Q: The target is a DUF3805 domain-containing protein from Xanthocytophaga, and the binder is an antibody Fv. Residues are numbered sequentially along each chain. How does the starting design sit?
Target sequence: MKTYTSENGWFSMELPLSWEEYDCGEDGAYAFFDTNSWTGNLRIIPFRLARRRNPSKDIASIFIQDEVLKNEGANRIQLGDFDCAHFRKNIQQDDGDLFVYYWITGIGNNLFICTFTVDHKQEKCEQHSTDLETVQNILQSIRMKQSVEKLSAA
Starting design, heavy chain then light chain: VH: QVQLQQSGPEDVKPGASVKISCKASGYSITGSRTFQNWVKQSPGKGLEWLAHILAIGSAFYNPSLKSRATLTVDKSSSTVYLELRSLTSEDSSVYYCARGVNREYDYIIDYWGQGTTVTVSS VL: DIVMTQTPSSLPVSLGDQASISCRSSQSLLDEDGNNYLEWYLQKPGQSPKLLIYKASNRFSGVPDRFSGSGSGTDFTLKISRVEAEDLGIYYCFQLYAYPLTFGAGTKLELK

A: First, a caution: a structure prediction model produced every pose and binding outcome discussed here, and nothing was measured. In the predicted pose, heavy-chain CDR-H1 and CDR-H2 cover a largely nonpolar patch around the target's Ile45, Phe47, Phe63 and Ile113. Heavy-chain CDR-H3 reaches the target's Trp10 and Arg48. The light chain gathers around the target's Arg51, with acidic residues in CDR-L1 and tyrosines in CDR-L3.

Q: Consider heavy-chain Phe35 to Leu, in CDR-H1. Does it raise, lower or preserve predicted binding to the target?

A: It raises it, so this mutant becomes the current lead. Phe35 has no lasting contact with the target, whereas Leu35 rests against the target's Phe47. The smaller nonpolar side chain probably suits that spot better.

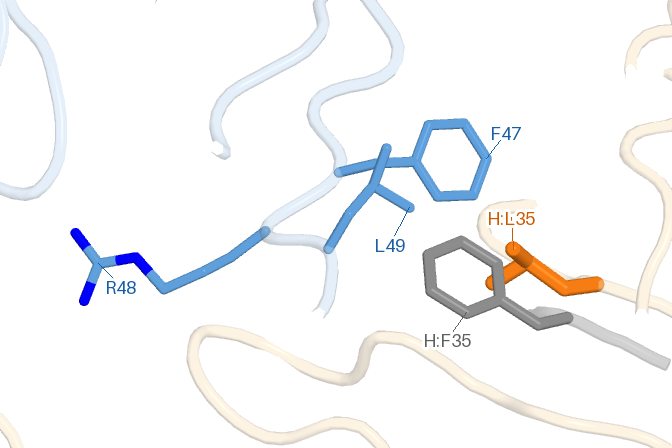
Heavy-chain Phe35 to Leu, with the original side chain in gray, the replacement in orange and the target's Phe47, Arg48 and Leu49 in blue. Only one of the repeated predictions is pictured each time, with dashes for its possible hydrogen bonds; the description keeps to bonds found in a majority of the models.

Q: Would you be so kind as to tell me whether heavy-chain Ser32 to Arg (CDR-H1) with light-chain Tyr99 to Gly (CDR-L3) is predicted to bind more tightly or more loosely than the current lead?

A: Far more loosely, so the lead stays. Ser32 only grazes the target's Glu26, Ile45 and Phe47. Tyr99 lies against the target's Ala50 and Ile59 and pairs backbone to backbone with its Arg51. In the mutant, neither position is placed reliably. Glycine's lack of a side chain to cover Ala50 and Ile59 may contribute, but the two replacements can't be separated.

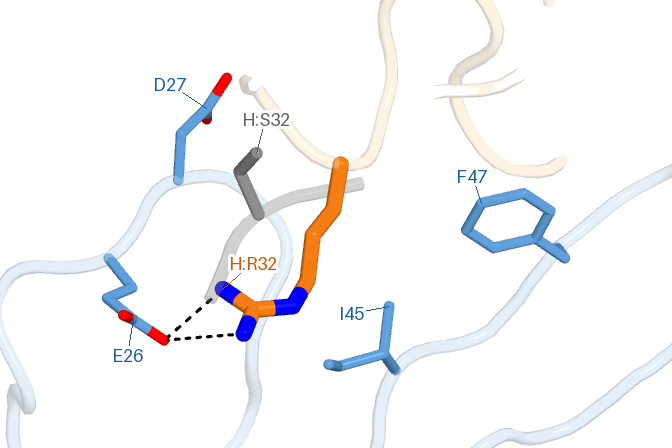
Heavy-chain Ser32 to Arg beside the target's Glu26, Asp27, Ile45 and Phe47.

Q: Does pairing heavy-chain Leu54 to Asn (CDR-H2) with light-chain Tyr99 to Lys reduce the binder's predicted affinity?

A: Yes, by a large margin, and the mutant is dropped. Leu54 sits against the target's Phe47 and Phe63, and Tyr99 has the contacts just described. With both replaced, the model offers no trustworthy placement for either. Polar Asn facing two phenylalanines is a likely liability, though Lys99 could be equally to blame.

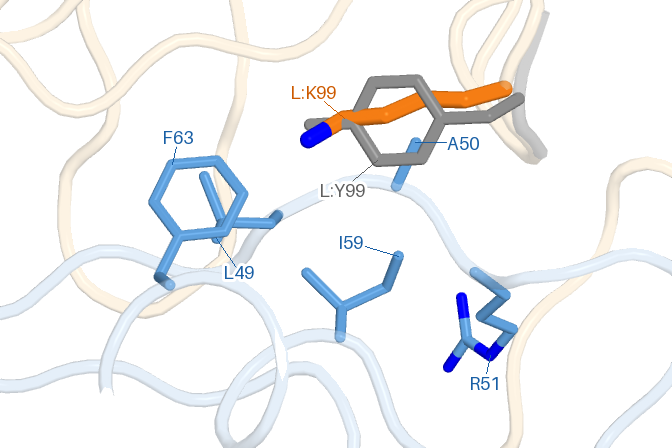
Light-chain Tyr99 to Lys, laid onto the earlier design's pose, near the target's Leu49, Ala50, Arg51, Ile59 and Phe63.

Q: Consider heavy-chain Gly31 to Lys (CDR-H1) together with light-chain Ala98 to Val (CDR-L3). Do they raise, lower or preserve predicted binding?

A: They raise it, and the mutant becomes the current lead. Gly31 touches the target only lightly, while Lys31 lies along the target's Arg43, despite their like charges. Val98 keeps Ala98's contact with the target's Arg51 and adds Arg53. Larger side chains covering more of the target may explain the gain, but the pair was never split.

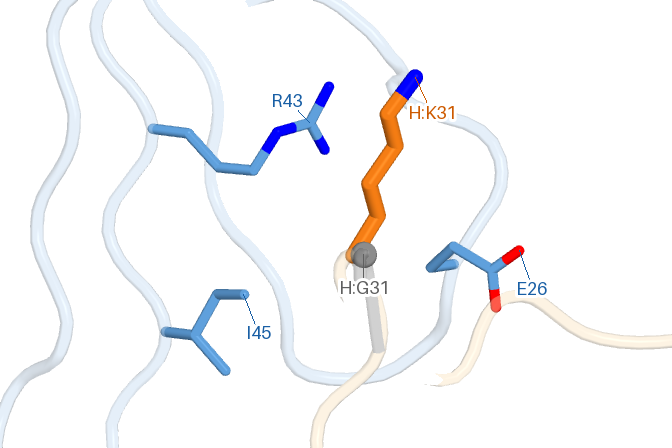
Heavy-chain Gly31 to Lys beside the target's Glu26, Arg43 and Ile45.

Q: Would you kindly say whether heavy-chain Arg33 to Met (CDR-H1) plus heavy-chain Leu54 to Tyr (CDR-H2) is predicted to bind more tightly or more loosely than the current lead?

A: Much more loosely, so the lead is unchanged. Arg33 spans the target's Trp10, Gly28, Ile45, Pro46 and Phe47, and its side chain hydrogen-bonds to the backbone of Pro46. Met33 keeps only nonpolar contacts, with Ile45, Phe47 and Ile113. Tyr54 still covers Phe47 and Phe63 and adds Leu49. The loss of Arg33's polar bond is a plausible cause, though Tyr54 isn't cleared.

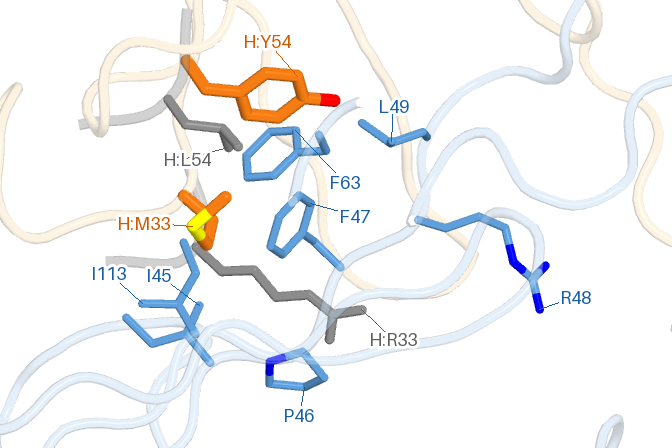
Heavy-chain Arg33 to Met and Leu54 to Tyr, with the target's Ile45, Pro46, Phe47, Arg48, Leu49, Phe63 and Ile113.

Q: Does combining heavy-chain Ile56 to Leu with heavy-chain Ser58 to Tyr, both in CDR-H2, reduce predicted affinity?

A: No, it leaves it about as it was, and the lead stays. Ile56 touches the target's Glu67, Ile104 and Ile113, and its backbone bonds to Lys70; Leu56 keeps only Ile113. Ser58 sits on Phe63 and hydrogen-bonds to Asp66 and Glu67; Tyr58 keeps Phe63 and the Glu67 bond. The replacements may be tolerated because one stays nonpolar and the other keeps a hydroxyl.

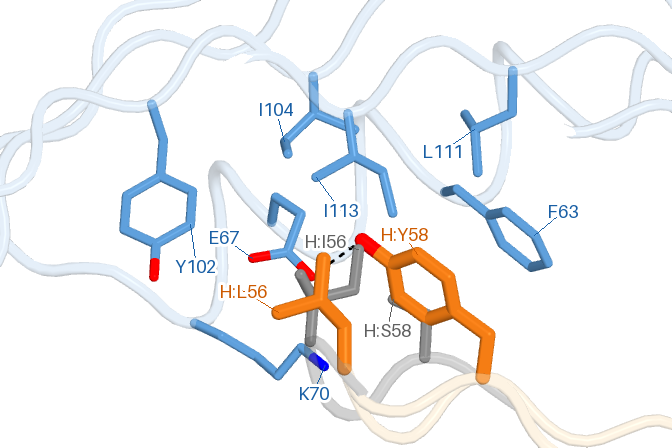
Heavy-chain Ile56 to Leu and Ser58 to Tyr near the target's Phe63, Glu67, Lys70, Tyr102, Ile104, Leu111 and Ile113.

Q: Consider heavy-chain Ile56 to Asp with light-chain Tyr99 to Phe. Do they raise, lower or preserve predicted binding?

A: They lower it severely, and the lead stands. Neither new residue gets a dependable position. Asp56 would put a negative charge among the target's Ile104, Ile113 and acidic Glu67, which is probably unfavorable. Phe99 retains an aromatic ring, but its own effect remains unknown.

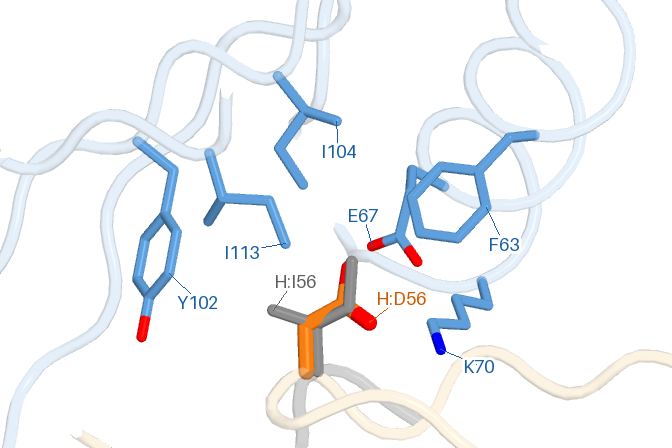
Heavy-chain Ile56 to Asp, with the target's Phe63, Glu67, Lys70, Tyr102, Ile104 and Ile113.

Q: Would you tell me whether heavy-chain Arg33 to Val, made alone, is predicted to bind more tightly or more loosely than the current lead?

A: More loosely, so Arg33 stays. Val33 still meets the target's Gly28 and Ile45, but gives up Trp10, Pro46 and Phe47, along with the side-chain bond to Pro46's backbone. A short nonpolar side chain presumably can't replace arginine's reach and hydrogen bonding. Here the drop belongs to position 33 alone.

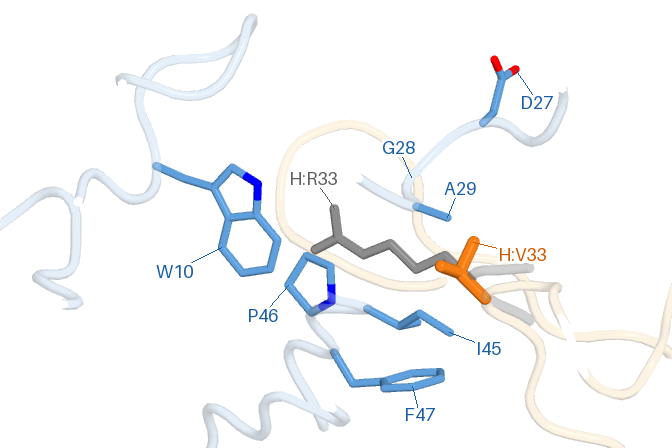
Heavy-chain Arg33 to Val near the target's Trp10, Asp27, Gly28, Ala29, Ile45, Pro46 and Phe47.

Q: Does heavy-chain Ser58 to Gly (CDR-H2), together with heavy-chain Arg103 to Lys (CDR-H3), reduce predicted affinity?

A: Yes, it reduces it, and the mutant isn't kept. Gly58 loses Ser58's hydrogen bonds to the target's Asp66 and Glu67 and has only slight contact left. Lys103 gains a salt bridge with the target's Asp27, where Arg103 had no lasting contact. The missing hydroxyl at 58 may outweigh that gain, though the pair leaves this open.

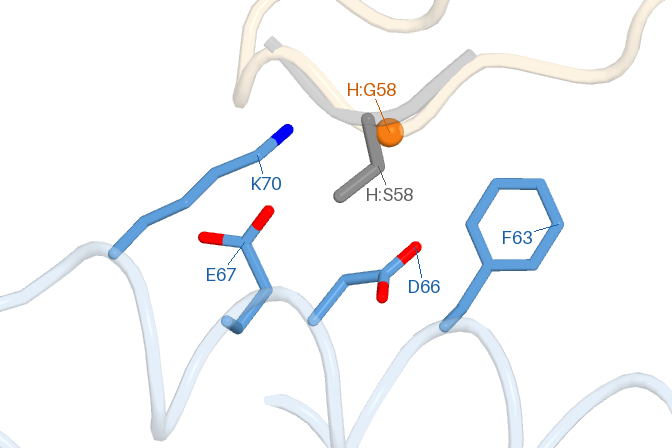
Heavy-chain Ser58 to Gly beside the target's Phe63, Asp66, Glu67 and Lys70.

Q: Consider light-chain Tyr97 to Phe, in CDR-L3. Does it raise, lower or preserve predicted binding?

A: It preserves it, more or less, so the lead is retained. Both residues lie against the target's Arg51 and pair with it backbone to backbone. The tyrosine's hydroxyl seems dispensable here, since the aromatic ring and backbone pairing remain.

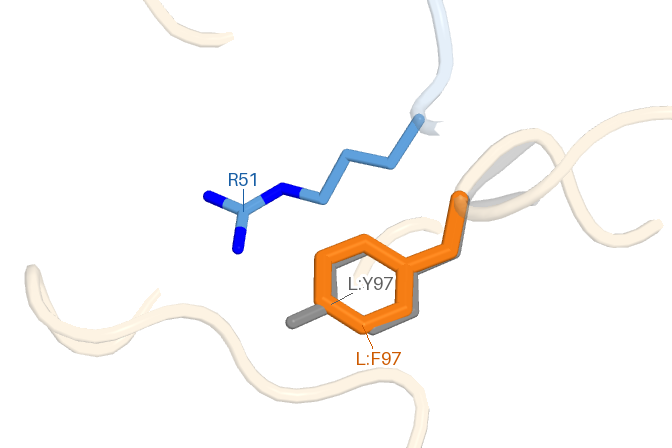
Light-chain Tyr97 to Phe against the target's Arg51.

Q: Would you say whether light-chain Gln27 to Gly, in CDR-L1, is predicted to bind more tightly or more loosely than the current lead?

A: Neither; it comes out about level, and the lead stays. Neither Gln27 nor Gly27 has a lasting contact with the target, which probably explains the small effect.

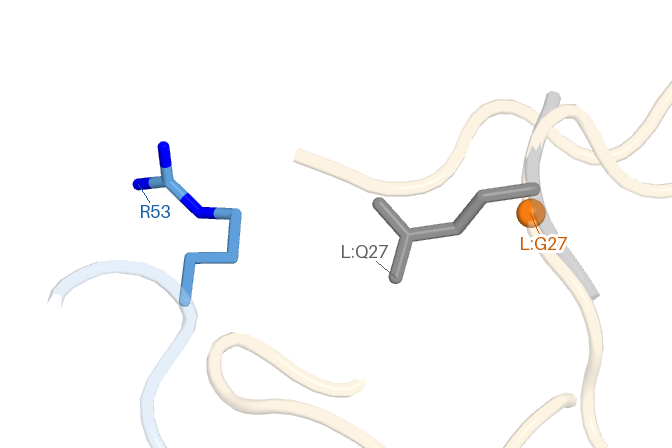
Light-chain Gln27 to Gly, with the target's Arg53.

Q: Does heavy-chain Phe60 to Val (CDR-H2) with heavy-chain Tyr105 to Asn (CDR-H3) reduce predicted affinity?

A: No, it leaves it roughly unchanged, and the lead holds. Phe60 leans on the target's Ile59, while Val60 shifts to Phe63. Tyr105 has only glancing contacts, while Asn105 hydrogen-bonds to the target's Arg48. That new bond may offset losses elsewhere, including the backbone bond from heavy-chain Gly57 to Lys70.

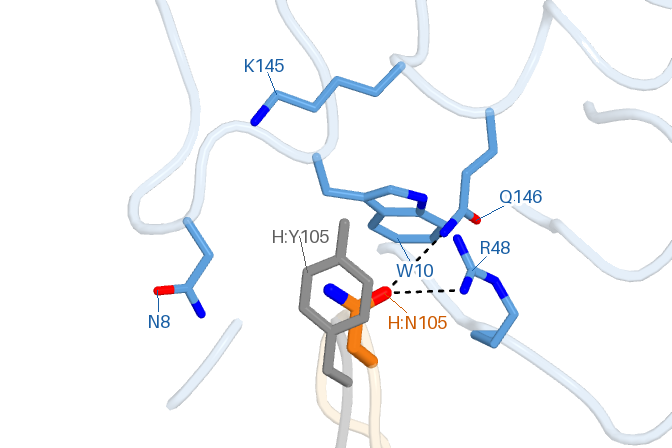
Heavy-chain Tyr105 to Asn near the target's Asn8, Trp10, Arg48, Lys145 and Gln146.

Q: Consider heavy-chain Ser32 to Val (CDR-H1) with light-chain Tyr37 to Asp (CDR-L1). Do they raise, lower or preserve predicted binding?

A: They lower it, so the lead is unchanged. Ser32 rests on the target's Glu26; Val32 has just a faint contact with Asp27. Asp37 forms a salt bridge with the target's Arg51, where Tyr37 made only light contact. Heavy-chain Lys31 also leaves Arg43 for Glu26. These mixed changes don't clearly explain the drop.

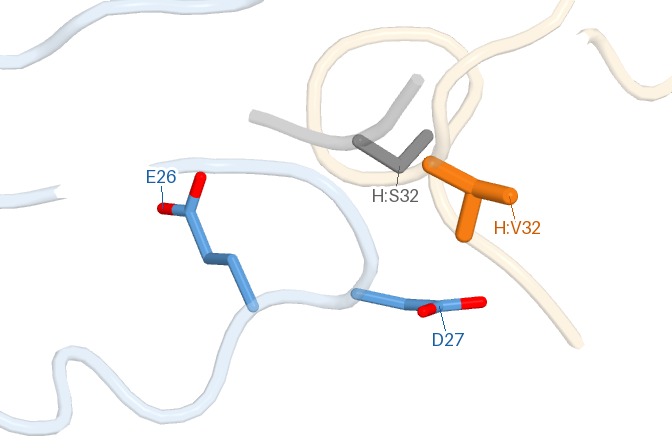
Heavy-chain Ser32 to Val beside the target's Glu26 and Asp27.

Q: Would you tell me whether heavy-chain Phe60 to Ala (CDR-H2) plus heavy-chain Tyr107 to Ile (CDR-H3) is predicted to bind more tightly or more loosely than the current lead?

A: More tightly, and the mutant takes over as the current lead. Ala60 gives up most of Phe60's contact with the target's Ile59. Ile107 settles on Arg48, which Tyr107 did not lastingly touch. Heavy-chain Arg33 also shifts, gaining a salt bridge with the target's Glu7 and backbone pairing with Asp27. The new contact at 107 may help, but the two replacements weren't tested apart.

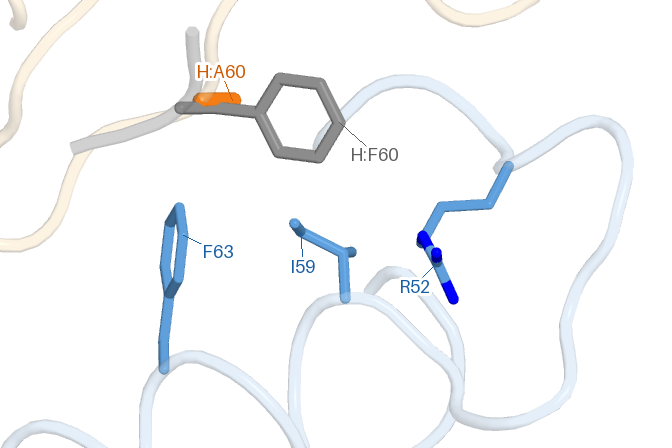
Heavy-chain Phe60 to Ala near the target's Arg52, Ile59 and Phe63.

Q: Which design finishes as the best, and what does it carry?

A: That latest mutant does, and it is predicted to bind far better than the starting design. It carries heavy-chain Lys31, Leu35, Ala60 and Ile107, and light-chain Val98.
Final design, heavy chain then light chain: VH: QVQLQQSGPEDVKPGASVKISCKASGYSITKSRTLQNWVKQSPGKGLEWLAHILAIGSAAYNPSLKSRATLTVDKSSSTVYLELRSLTSEDSSVYYCARGVNREYDIIIDYWGQGTTVTVSS VL: DIVMTQTPSSLPVSLGDQASISCRSSQSLLDEDGNNYLEWYLQKPGQSPKLLIYKASNRFSGVPDRFSGSGSGTDFTLKISRVEAEDLGIYYCFQLYVYPLTFGAGTKLELK

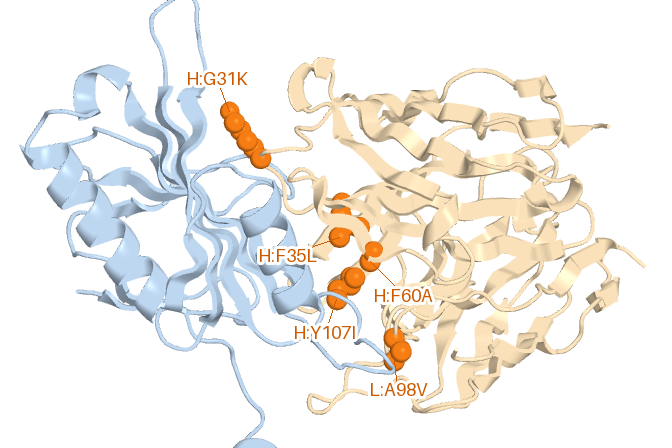
The whole final complex, with the target in pale blue, the binder in pale orange and the side chains that differ from the start as orange spheres.

Q: What, then, does this target want from a binder?

A: The predictions favor arginine at heavy-chain 33, where it can meet the target's acidic Glu7 and Asp27 as well as nearby backbone. Valine alone weakens predicted binding there, and methionine fails in a pair. For the nonpolar patch, they favor leucine at heavy-chain 35 and a nonpolar residue at 56; leucine at 54 is the safe choice, since Asn and Tyr were tried only in failing pairs. At 58, a hydroxyl that can reach Glu67 looks useful.

On the light chain, the target's Arg51 favors an aromatic residue at 97 and acidic residues in CDR-L1, though adding Asp37 came with a loss. Tyr99 is best kept: Gly, Lys and Phe all appear in failed mutants, each alongside another replacement. Heavy-chain Ser32 deserves similar caution. Heavy-chain 60 can be small, and light-chain 27 matters little.

Above all, avoid putting polar or acidic side chains into the nonpolar patch, or trading Arg33 for a nonpolar residue. The gains seen with Lys31 and Val98, and with Ala60 and Ile107, belong to pairs, so their separate contributions remain unknown.